The target is a bacterial integron gene cassette protein, or possibly one domain of it. Its binding site combines a largely nonpolar stretch of strands with neighbouring loops and helices that carry aromatic and charged side chains.

Target sequence: MVICFHFIYMRNIPLEKELSIIPHLYSTEKIPLSEKWVYLHFFLHDCHWFIVEYDRIDRLFFCFTILNGDKLNAEWGYTSFDELISMKSDQFKIEIEKDVFFIPRQVKYIPEISKCDFNNFC

Starting design, a minibinder of 63 residues: MKIIVQPLRYRVLIKNDDGTWDTFEVTREEARQIRAEAKDDLLPDGRLRPYRISPILQLIVTQ

Co-folded model of the target and the binder:
Amino acid sequence: MVICFHFIYMRNIPLEKELSIIPHLYSTEKIPLSEKWVYLHFFLHDCHWFIVEYDRIDRLFFCFTILNGDKLNAEWGYTSFDELISMKSDQFKIEIEKDVFFIPRQVKYIPEISKCDFNNFC
Amino acid sequence: MKIIVQPLRYRVLIKNDDGTWDTFEVTREEARQIRAEAKDDLLPDGRLRPYRISPILQLIVTQ
């Protein structure tokens, strides 16, 4: 069978369908922080990126970022899609992962964010 | 093994008076200063200067 099990596993690349539903940059600014919808979750160890807006031209995410498990300094900010998915160490075989079990939901229903002071901005 | 992600620098994108955009990298303290001053930073036509600040993240892995 020509379509055998040749899988190109792209651990950190969202499907086009997943990207197309994400609101444009700034379009959720009138929505209260706790009510914003998160569409994607990337992680690496105890670092997390929760994606709320996306710009296809600049390939830029607006997201809530938790670095190194630091809930006090977690903050809203902008992160390059390309920089994020290329974050890796070949020597230690570490790379950013896309959470394949994440289903879009509001910030207030995400325990990892709710445990932070999510009023901080970069 | 220790895994750390650090925002050592920040990329600023800012609109000039002539309508063109500049981009440059700053330290965290400089980014905080730009943000603090932005509320009073007007274009010649009186509108607030458009800008964006993004962390430049560095992955550090050690044994």
């Amino acid at each position: 069978m020509v379509i055998c099990f040749h899988f190109i596993y792209m651990r950190n690349i969202p499907l086009e369908k997943e990207l197309s539903i994400i609101p444009h940059l700034y379009s959720t600014e009138k929505i209260p922080l706790s009510e914003k919808w998160v569409y994607l979750h990337f992680f690496l160890h105890d670092c997390h990126w929760f994606i709320v807006e996306y710009d296809r031209i600049d390939r830029l995410f607006f997201c809530f970022t938790i670095l190194n498990g630091d809930k006090l300094n977690a903050e809203w900010g902008y992160t390059s899609f390309d920089e994020l998915i290329s974050m890796k160490s070949d020597q230690f075989k570490i790379e950013i992962e896309k959470d394949v079990f994440f289903i879009p939901r509001q910030v207030k229903y995400i325990p990892e964010i709710s445990k932070c002071d999510f009023n901080n901005f970069c | 093994m220790k895994i750390i992600v650090q925002p050592l620098r920040y990329r600023v994108l800012i609109k000039n008076d002539d309508g063109t955009w500049d981009t440059f990298e700053v330290t965290r303290e400089e980014a905080r200063q730009i943000r603090a001053e932005a509320k009073d930073d007007l274009l010649p036509d009186g509108r607030l200067r458009p800008y964006r600040i993004s962390p430049i993240l560095q992955l550090i892995v050690t044994q």

In the starting complex, the binder's first and third strands lie against target residues including Leu44, Trp49, Leu67, Tyr78, Met87 and Phe92, while binder arginines pair with the target's Asp58, Glu75 and Glu83. Every structure and every effect on binding described here comes from computation, not from experiment. Each trial is built on and compared with the current lead, which at first is the starting design.

Trial 1. What does Leu59Ile, in the binder's third strand, do to the design?

Prediction: The variant is a far poorer predicted binder. Isoleucine touches the same target residues as leucine, namely Leu44, Met87 and Lys88, but contacts disappear elsewhere. Binder Met1 leaves target Ile94, binder Val5 leaves target Met87, and binder Arg52 loses its hydrogen bond to target Tyr26. Isoleucine branches closer to the backbone, which may change how the strand sits.

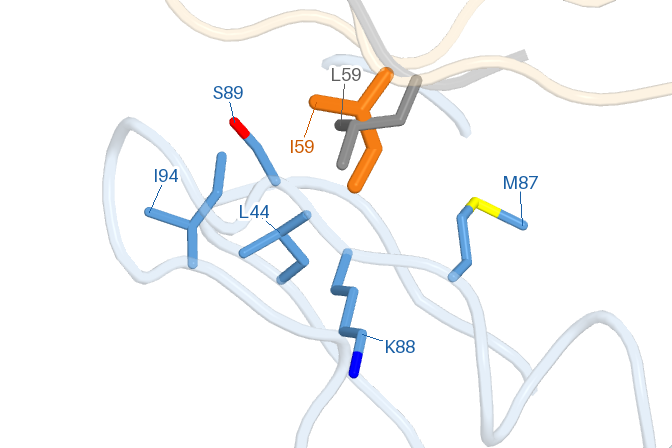
Leu59Ile beside target Leu44, Met87 and Lys88, with the old side chain in gray, the new one in orange and target residues in blue. Throughout, dashed lines are the polar contacts of just the one model drawn; the text follows the consensus of the predictions, so the two can differ.

Trial 2. How does Ile4Thr + Leu57Val + Leu59Ser fare, spanning the first and third strands?

Prediction: By the model, this design is much less likely to bind, and it has no reliable placement on the target. In the current lead, Ile4 rests on target Asn68, Leu57 on Trp49 and Met87, and Leu59 on the patch around Leu44. All three replacements are smaller and two are polar, so a loss of nonpolar packing is a plausible cause.

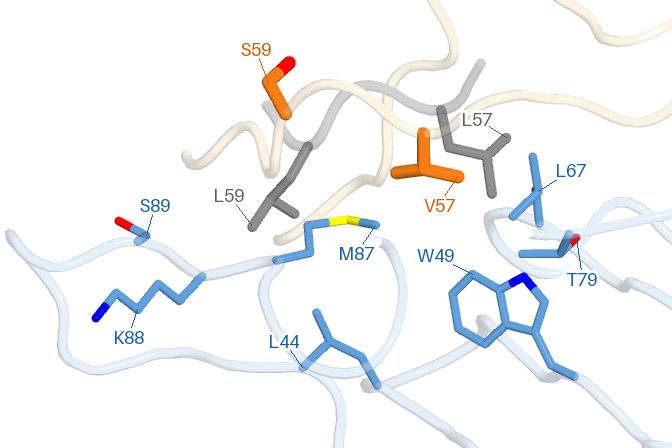
Leu57Val and Leu59Ser near target Leu44, Trp49, Met87 and Lys88.

Trial 3. What follows from Leu59Ile + Val61Tyr, both in the third strand?

Prediction: The pair is predicted to be severely damaging. No dependable complex emerges, so it is unclear how the bulky tyrosine would meet target Phe92, which Val61 normally touches. Leu59Ile is already very costly alone, and all that can be said of the tyrosine is that it does not rescue it.

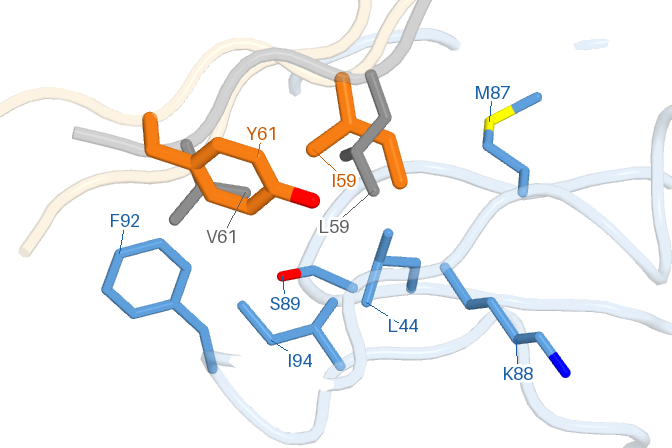
Leu59Ile and Val61Tyr with target Leu44, Met87, Phe92 and Ile94.

Trial 4. What is the effect of Val5Ala + Leu57Gln + Val61Lys, in the first and third strands?

Prediction: This is a much poorer predicted binder, and its bound position is uncertain. Val5 ordinarily nestles against target Cys47, Leu67 and Met87, with a backbone hydrogen bond to Asn68. Alanine would fill less of that space, while glutamine and lysine would bring polar groups toward the target's Trp49 and Phe92. Any of the three could contribute.

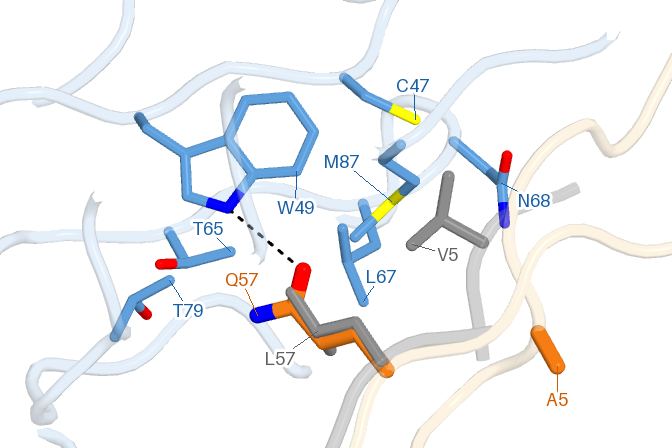
Leu57Gln and Val5Ala among target Cys47, Trp49, Leu67 and Met87.

Trial 5. How does the third strand respond to Leu59Gln alone?

Prediction: Binding becomes far less likely in the model, which cannot settle on an arrangement of the two proteins. Glutamine is about the size of leucine but ends in an amide that needs hydrogen bond partners. The side chains of target Leu44 and Met87 offer little of that kind, which suggests that this position needs a hydrocarbon.

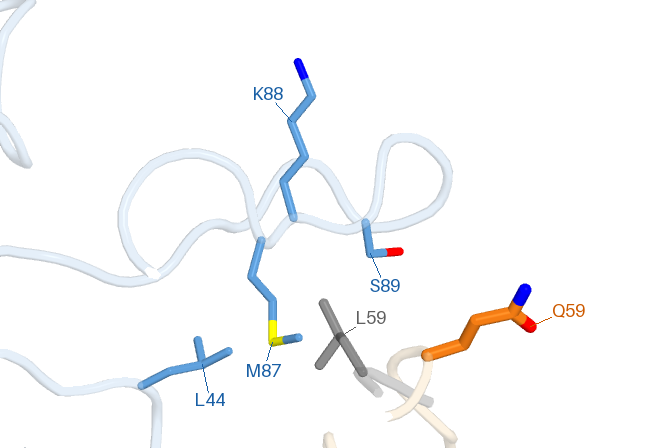
Leu59Gln next to target Leu44, Met87, Lys88 and Ser89.

Trial 6. What happens with Arg35Val + Ile53Val + Gln63Val, in the first helix, the third strand and the chain's end?

Prediction: The result is a better predicted binder, and it becomes the current lead. Ile53 only grazes target Tyr78 and Cys122, whereas Val53 rests against Cys122 and forms a hydrogen bond from its backbone to that of Tyr78. The smaller side chain may let the two backbones approach. Val35 gives up the arginine's hydrogen bond and packing with target Cys122, Val63 keeps the contact with target Phe92, and binder Val61 now reaches target Ile94. Since the edits arrive together, none can take sole credit.

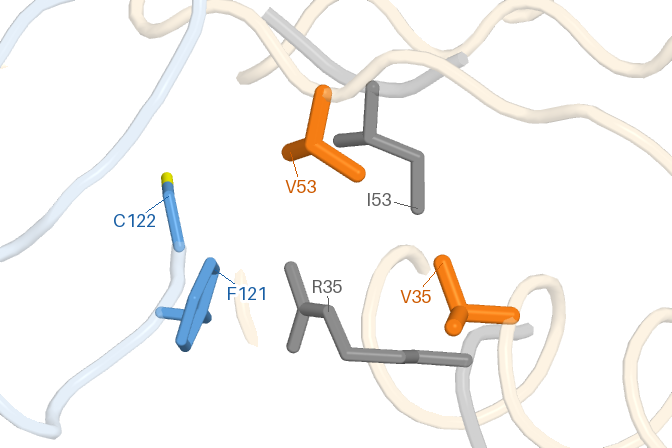
Ile53Val and Arg35Val near target Phe121 and Cys122.

Trial 7. What does Leu57Pro do in the third strand?

Prediction: It is predicted to be highly damaging. Proline still touches target Trp49 and Met87 and adds Thr79, but the binder shifts. New contacts form with target Leu60, Tyr78 and Tyr26, while binder Tyr10 leaves target Cys122, Arg28 loses its salt bridge to target Glu75, and Arg52 loses its hydrogen bond to target Tyr26. Proline restricts the backbone and lacks an amide hydrogen, so it probably distorts the strand.

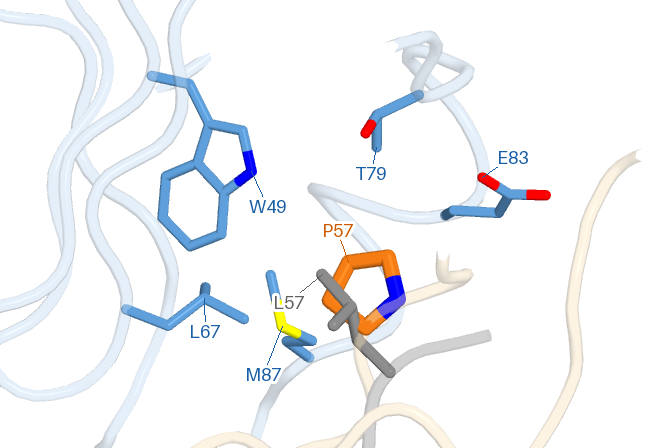
Leu57Pro with target Trp49, Thr79 and Met87.

Trial 8. How does Arg52Gln, also in the third strand, compare with the current lead?

Prediction: The edit is predicted to be tolerated, with essentially no change, and is not carried forward. Glutamine loses the salt bridge to target Asp58 but preserves the hydrogen bond to Tyr26 and the packing against Leu60 and Tyr78. The charge therefore seems dispensable as long as those other interactions survive.

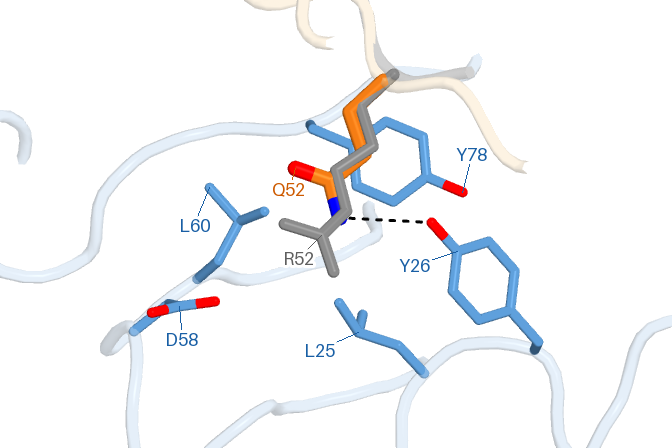
Arg52Gln among target Tyr26, Asp58, Leu60 and Tyr78.

Trial 9. What comes of Tyr10Gln + Arg28His + Arg52Met, in the first strand, first helix and third strand?

Prediction: The model finds this variant much less likely to bind and gives it no trustworthy pose. Methionine cannot donate the hydrogen bond that arginine or glutamine can offer target Tyr26. Histidine, shorter and mostly neutral, is unlikely to keep the salt bridge to target Glu75, and the ring that touches target Cys122 is gone too. The share of each loss is unknown.

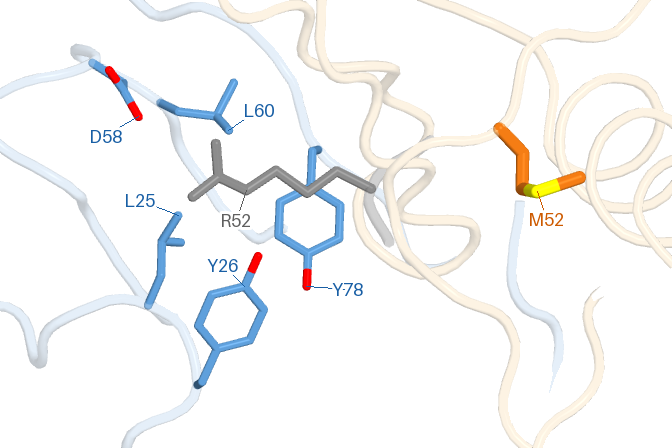
Arg52Met, laid onto the earlier design's pose, with target Tyr26, Asp58, Leu60 and Tyr78.

Trial 10. Where does Val35Arg + Ala36Arg + Val53Ile, in the first helix and third strand, leave the design?

Prediction: It is a poorer predicted binder. Arg35 touches target Phe121, and position 36 makes no lasting contact either way. Ile53 once more only brushes target Tyr78 and Cys122, without the backbone hydrogen bond. This mirrors trial 6 and is consistent with a preference for valine, although the helix edits could also matter.

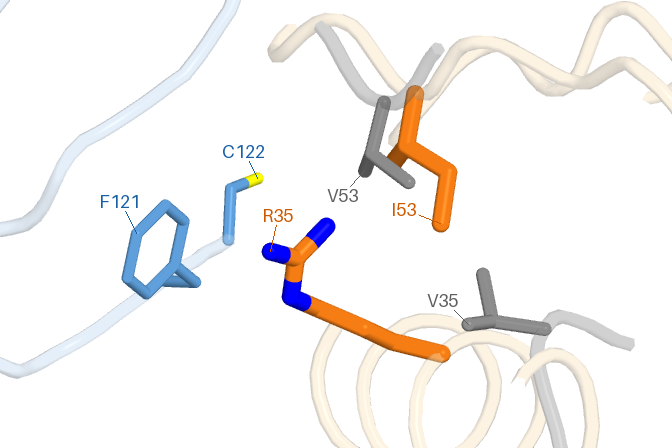
Val53Ile and Val35Arg beside target Phe121 and Cys122.

Trial 11. What is the outcome of Ile3Gln + Arg52Lys, in the first and third strands?

Prediction: Together they are predicted to be very damaging. Gln3 keeps its contact with target Ile94 but loses His45. Lys52 retains the salt bridge to target Asp58 and the contact with Leu60, yet loses both Tyr26 and Tyr78. Set beside trial 8, this suggests that engaging the tyrosines matters more than the charge, though the edit at position 3 clouds the comparison.

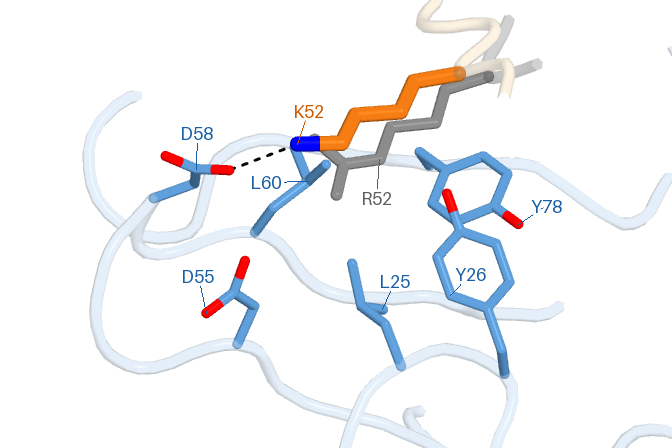
Arg52Lys surrounded by target Tyr26, Asp58, Leu60 and Tyr78.

Trial 12. How does Ile3Trp + Arg28Val, in the first strand and first helix, turn out?

Prediction: A far poorer predicted binder results, with no well-defined docking. Tryptophan may be too large for the place that Ile3 occupies against target His45 and Ile94. Valine, short and uncharged, cannot replace the salt bridge from Arg28 to target Glu75. Either edit or both could be responsible.

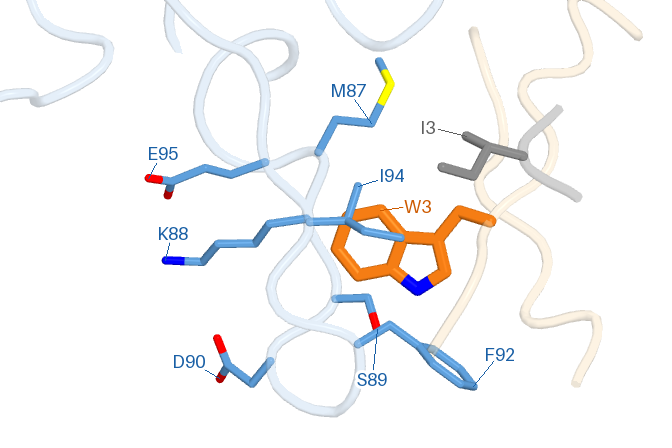
Ile3Trp, superimposed on the earlier design's pose, near target Met87, Phe92 and Ile94.

Trial 13. What does the single third-strand edit Leu57Glu bring?

Prediction: It makes the design far less likely to bind, by the model, and no credible complex is found. Leu57 covers target Trp49 and Met87. A carboxylate in that spot would have to shed water against two largely nonpolar side chains, which probably explains the cost.

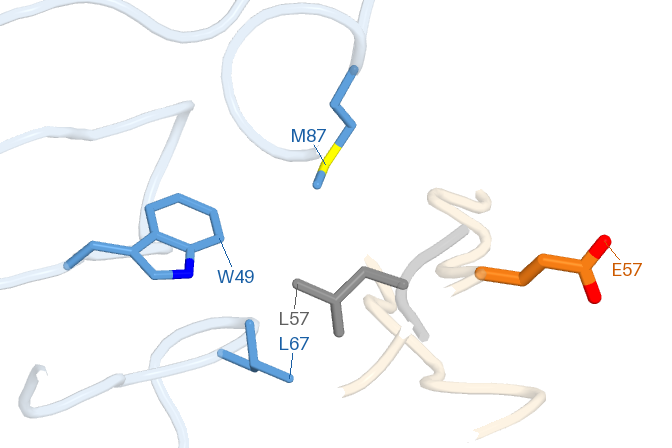
Leu57Glu, placed on the earlier design's pose, facing target Trp49, Leu67 and Met87.

Trial 14. What about Pro50Lys, in the loop before the third strand?

Prediction: This edit is predicted to be advantageous and joins the current lead. Proline has no stable contact with the target, whereas lysine lies against target Tyr26, and the backbone of neighbouring binder Tyr51 gains a hydrogen bond to that same residue. No salt bridge appears, so the benefit may come from lysine's long hydrocarbon stem or from freeing the loop of proline's constraint.

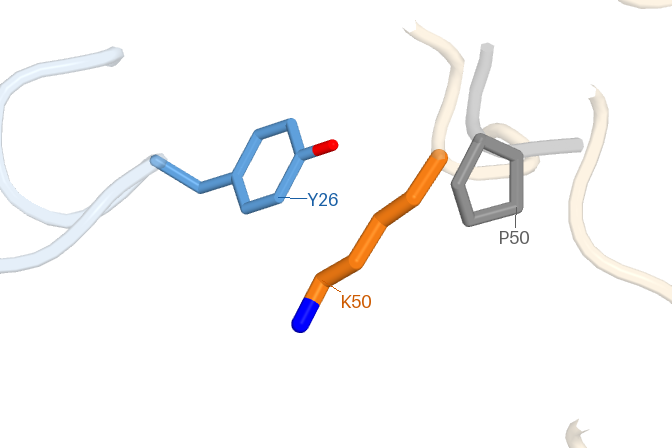
Pro50Lys alongside target Tyr26.

Trial 15. How does the design fare with Ile3Met + Leu59Phe, in the first and third strands?

Prediction: It becomes a much poorer predicted binder. Phe59 keeps target Met87 and Lys88 and extends to Leu44 and Ile94, but binder Met3 and Val61 both lose touch with Ile94. The ring may displace its neighbours, although methionine could be a problem in its own right. A side chain that reaches more of the target does not necessarily improve the whole interface.

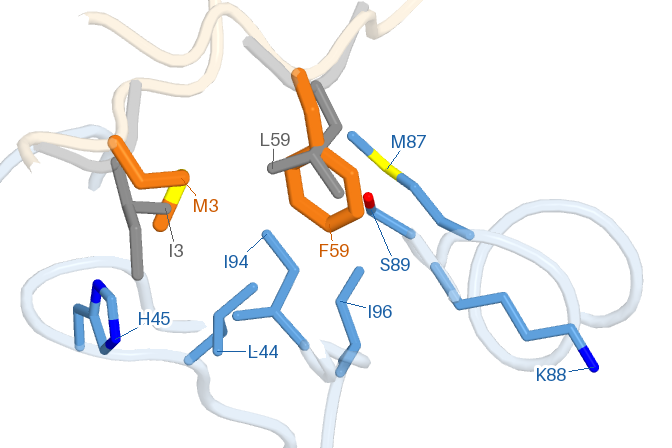
Leu59Phe and Ile3Met with target Leu44, His45, Met87 and Ile94.

Trial 16. What results from Arg28Gly + Val53Ile + Gln58Glu, in the first helix and third strand?

Prediction: The combination is predicted to be strongly damaging, and the bound geometry is unresolved. Glycine removes the side chain that pairs with target Glu75 and may loosen the helix. In earlier complexes, Ile53 lacks the backbone hydrogen bond to target Tyr78. Gln58 has no persistent target partner, so the contacts say nothing about its replacement.

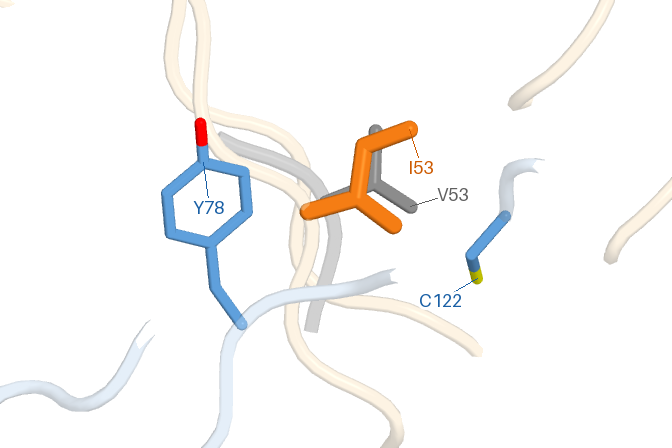
Val53Ile, overlaid on the earlier design's pose, by target Tyr78 and Cys122.

Trial 17. What is the effect of Tyr10Met + Val63Gln, in the first strand and at the chain's end?

Prediction: By the model, this variant is more likely to bind, and it becomes the current lead. Local contacts do not explain why, since Met10 and Gln63 only skim target Cys122 and Phe92, where their predecessors pack. Further away, binder Leu43 gains contacts with target Tyr26 and Glu29, and binder Pro44 with Glu29, while Lys50 and Tyr51 lose their hold on Tyr26. The gain may reflect this different seating of the binder's loop, but it cannot be assigned to either edit.

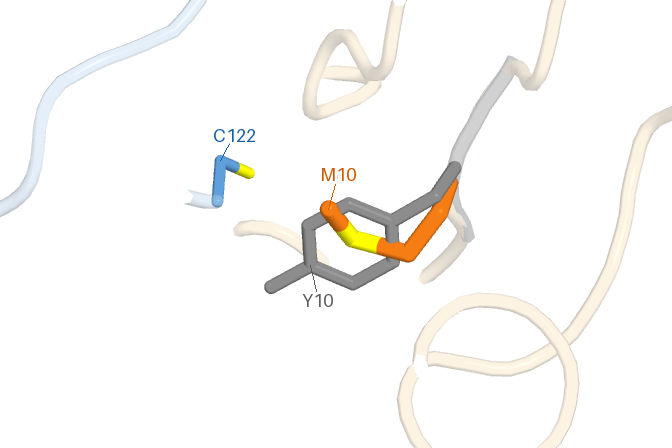
Tyr10Met near target Cys122.

The design from trial 17 is the best overall and a far better predicted binder than the starting design. It carries Tyr10Met + Arg35Val + Pro50Lys + Ile53Val, with position 63 back to glutamine.

Final sequence: MKIIVQPLRMRVLIKNDDGTWDTFEVTREEARQIVAEAKDDLLPDGRLRKYRVSPILQLIVTQ

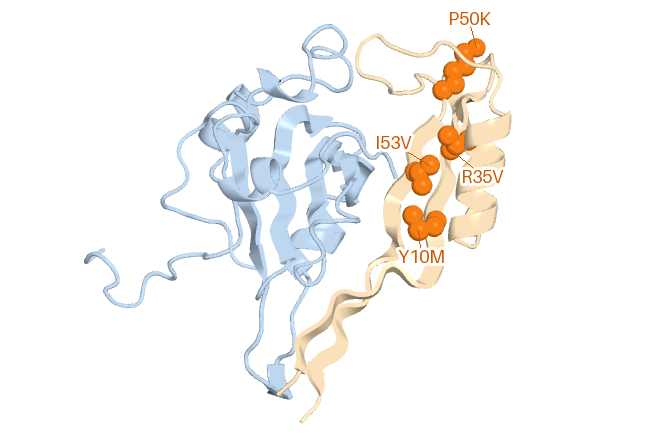
The whole final complex, with the target in pale blue, the binder in pale orange and the side chains that differ from the start as orange spheres.

For this target, the predictions favor a binder whose strands present closely fitting aliphatic side chains. The clearest cases are Leu57, against target Trp49, Leu67 and Met87, and Leu59, against target Leu44, Met87 and Lys88. Binder Ile3, Val5 and Val61 extend that surface across target His45, Cys47, Phe92 and Ile94, though they are tested only in combinations.

Around this core, the predictions favor arginine or glutamine at binder position 52, hydrogen bonding to target Tyr26 while lying against Leu60 and Tyr78. Less directly, they support a small Val53, whose backbone pairs with target Tyr78, and Arg28 opposite target Glu75. In the loop they prefer lysine to proline at position 50, even though its direct contact does not persist. That loop ends up using Leu43 and Pro44 for packing, with Asp45, Arg47 and Arg49 forming salt bridges to target Lys36, Glu53 and Glu29 respectively, none of which is probed by an edit.

The changes to avoid, by these predictions, are proline or a negative charge at binder position 57, a polar or differently shaped side chain at 59, and probably any replacement at 52 that lets go of the target's two tyrosines.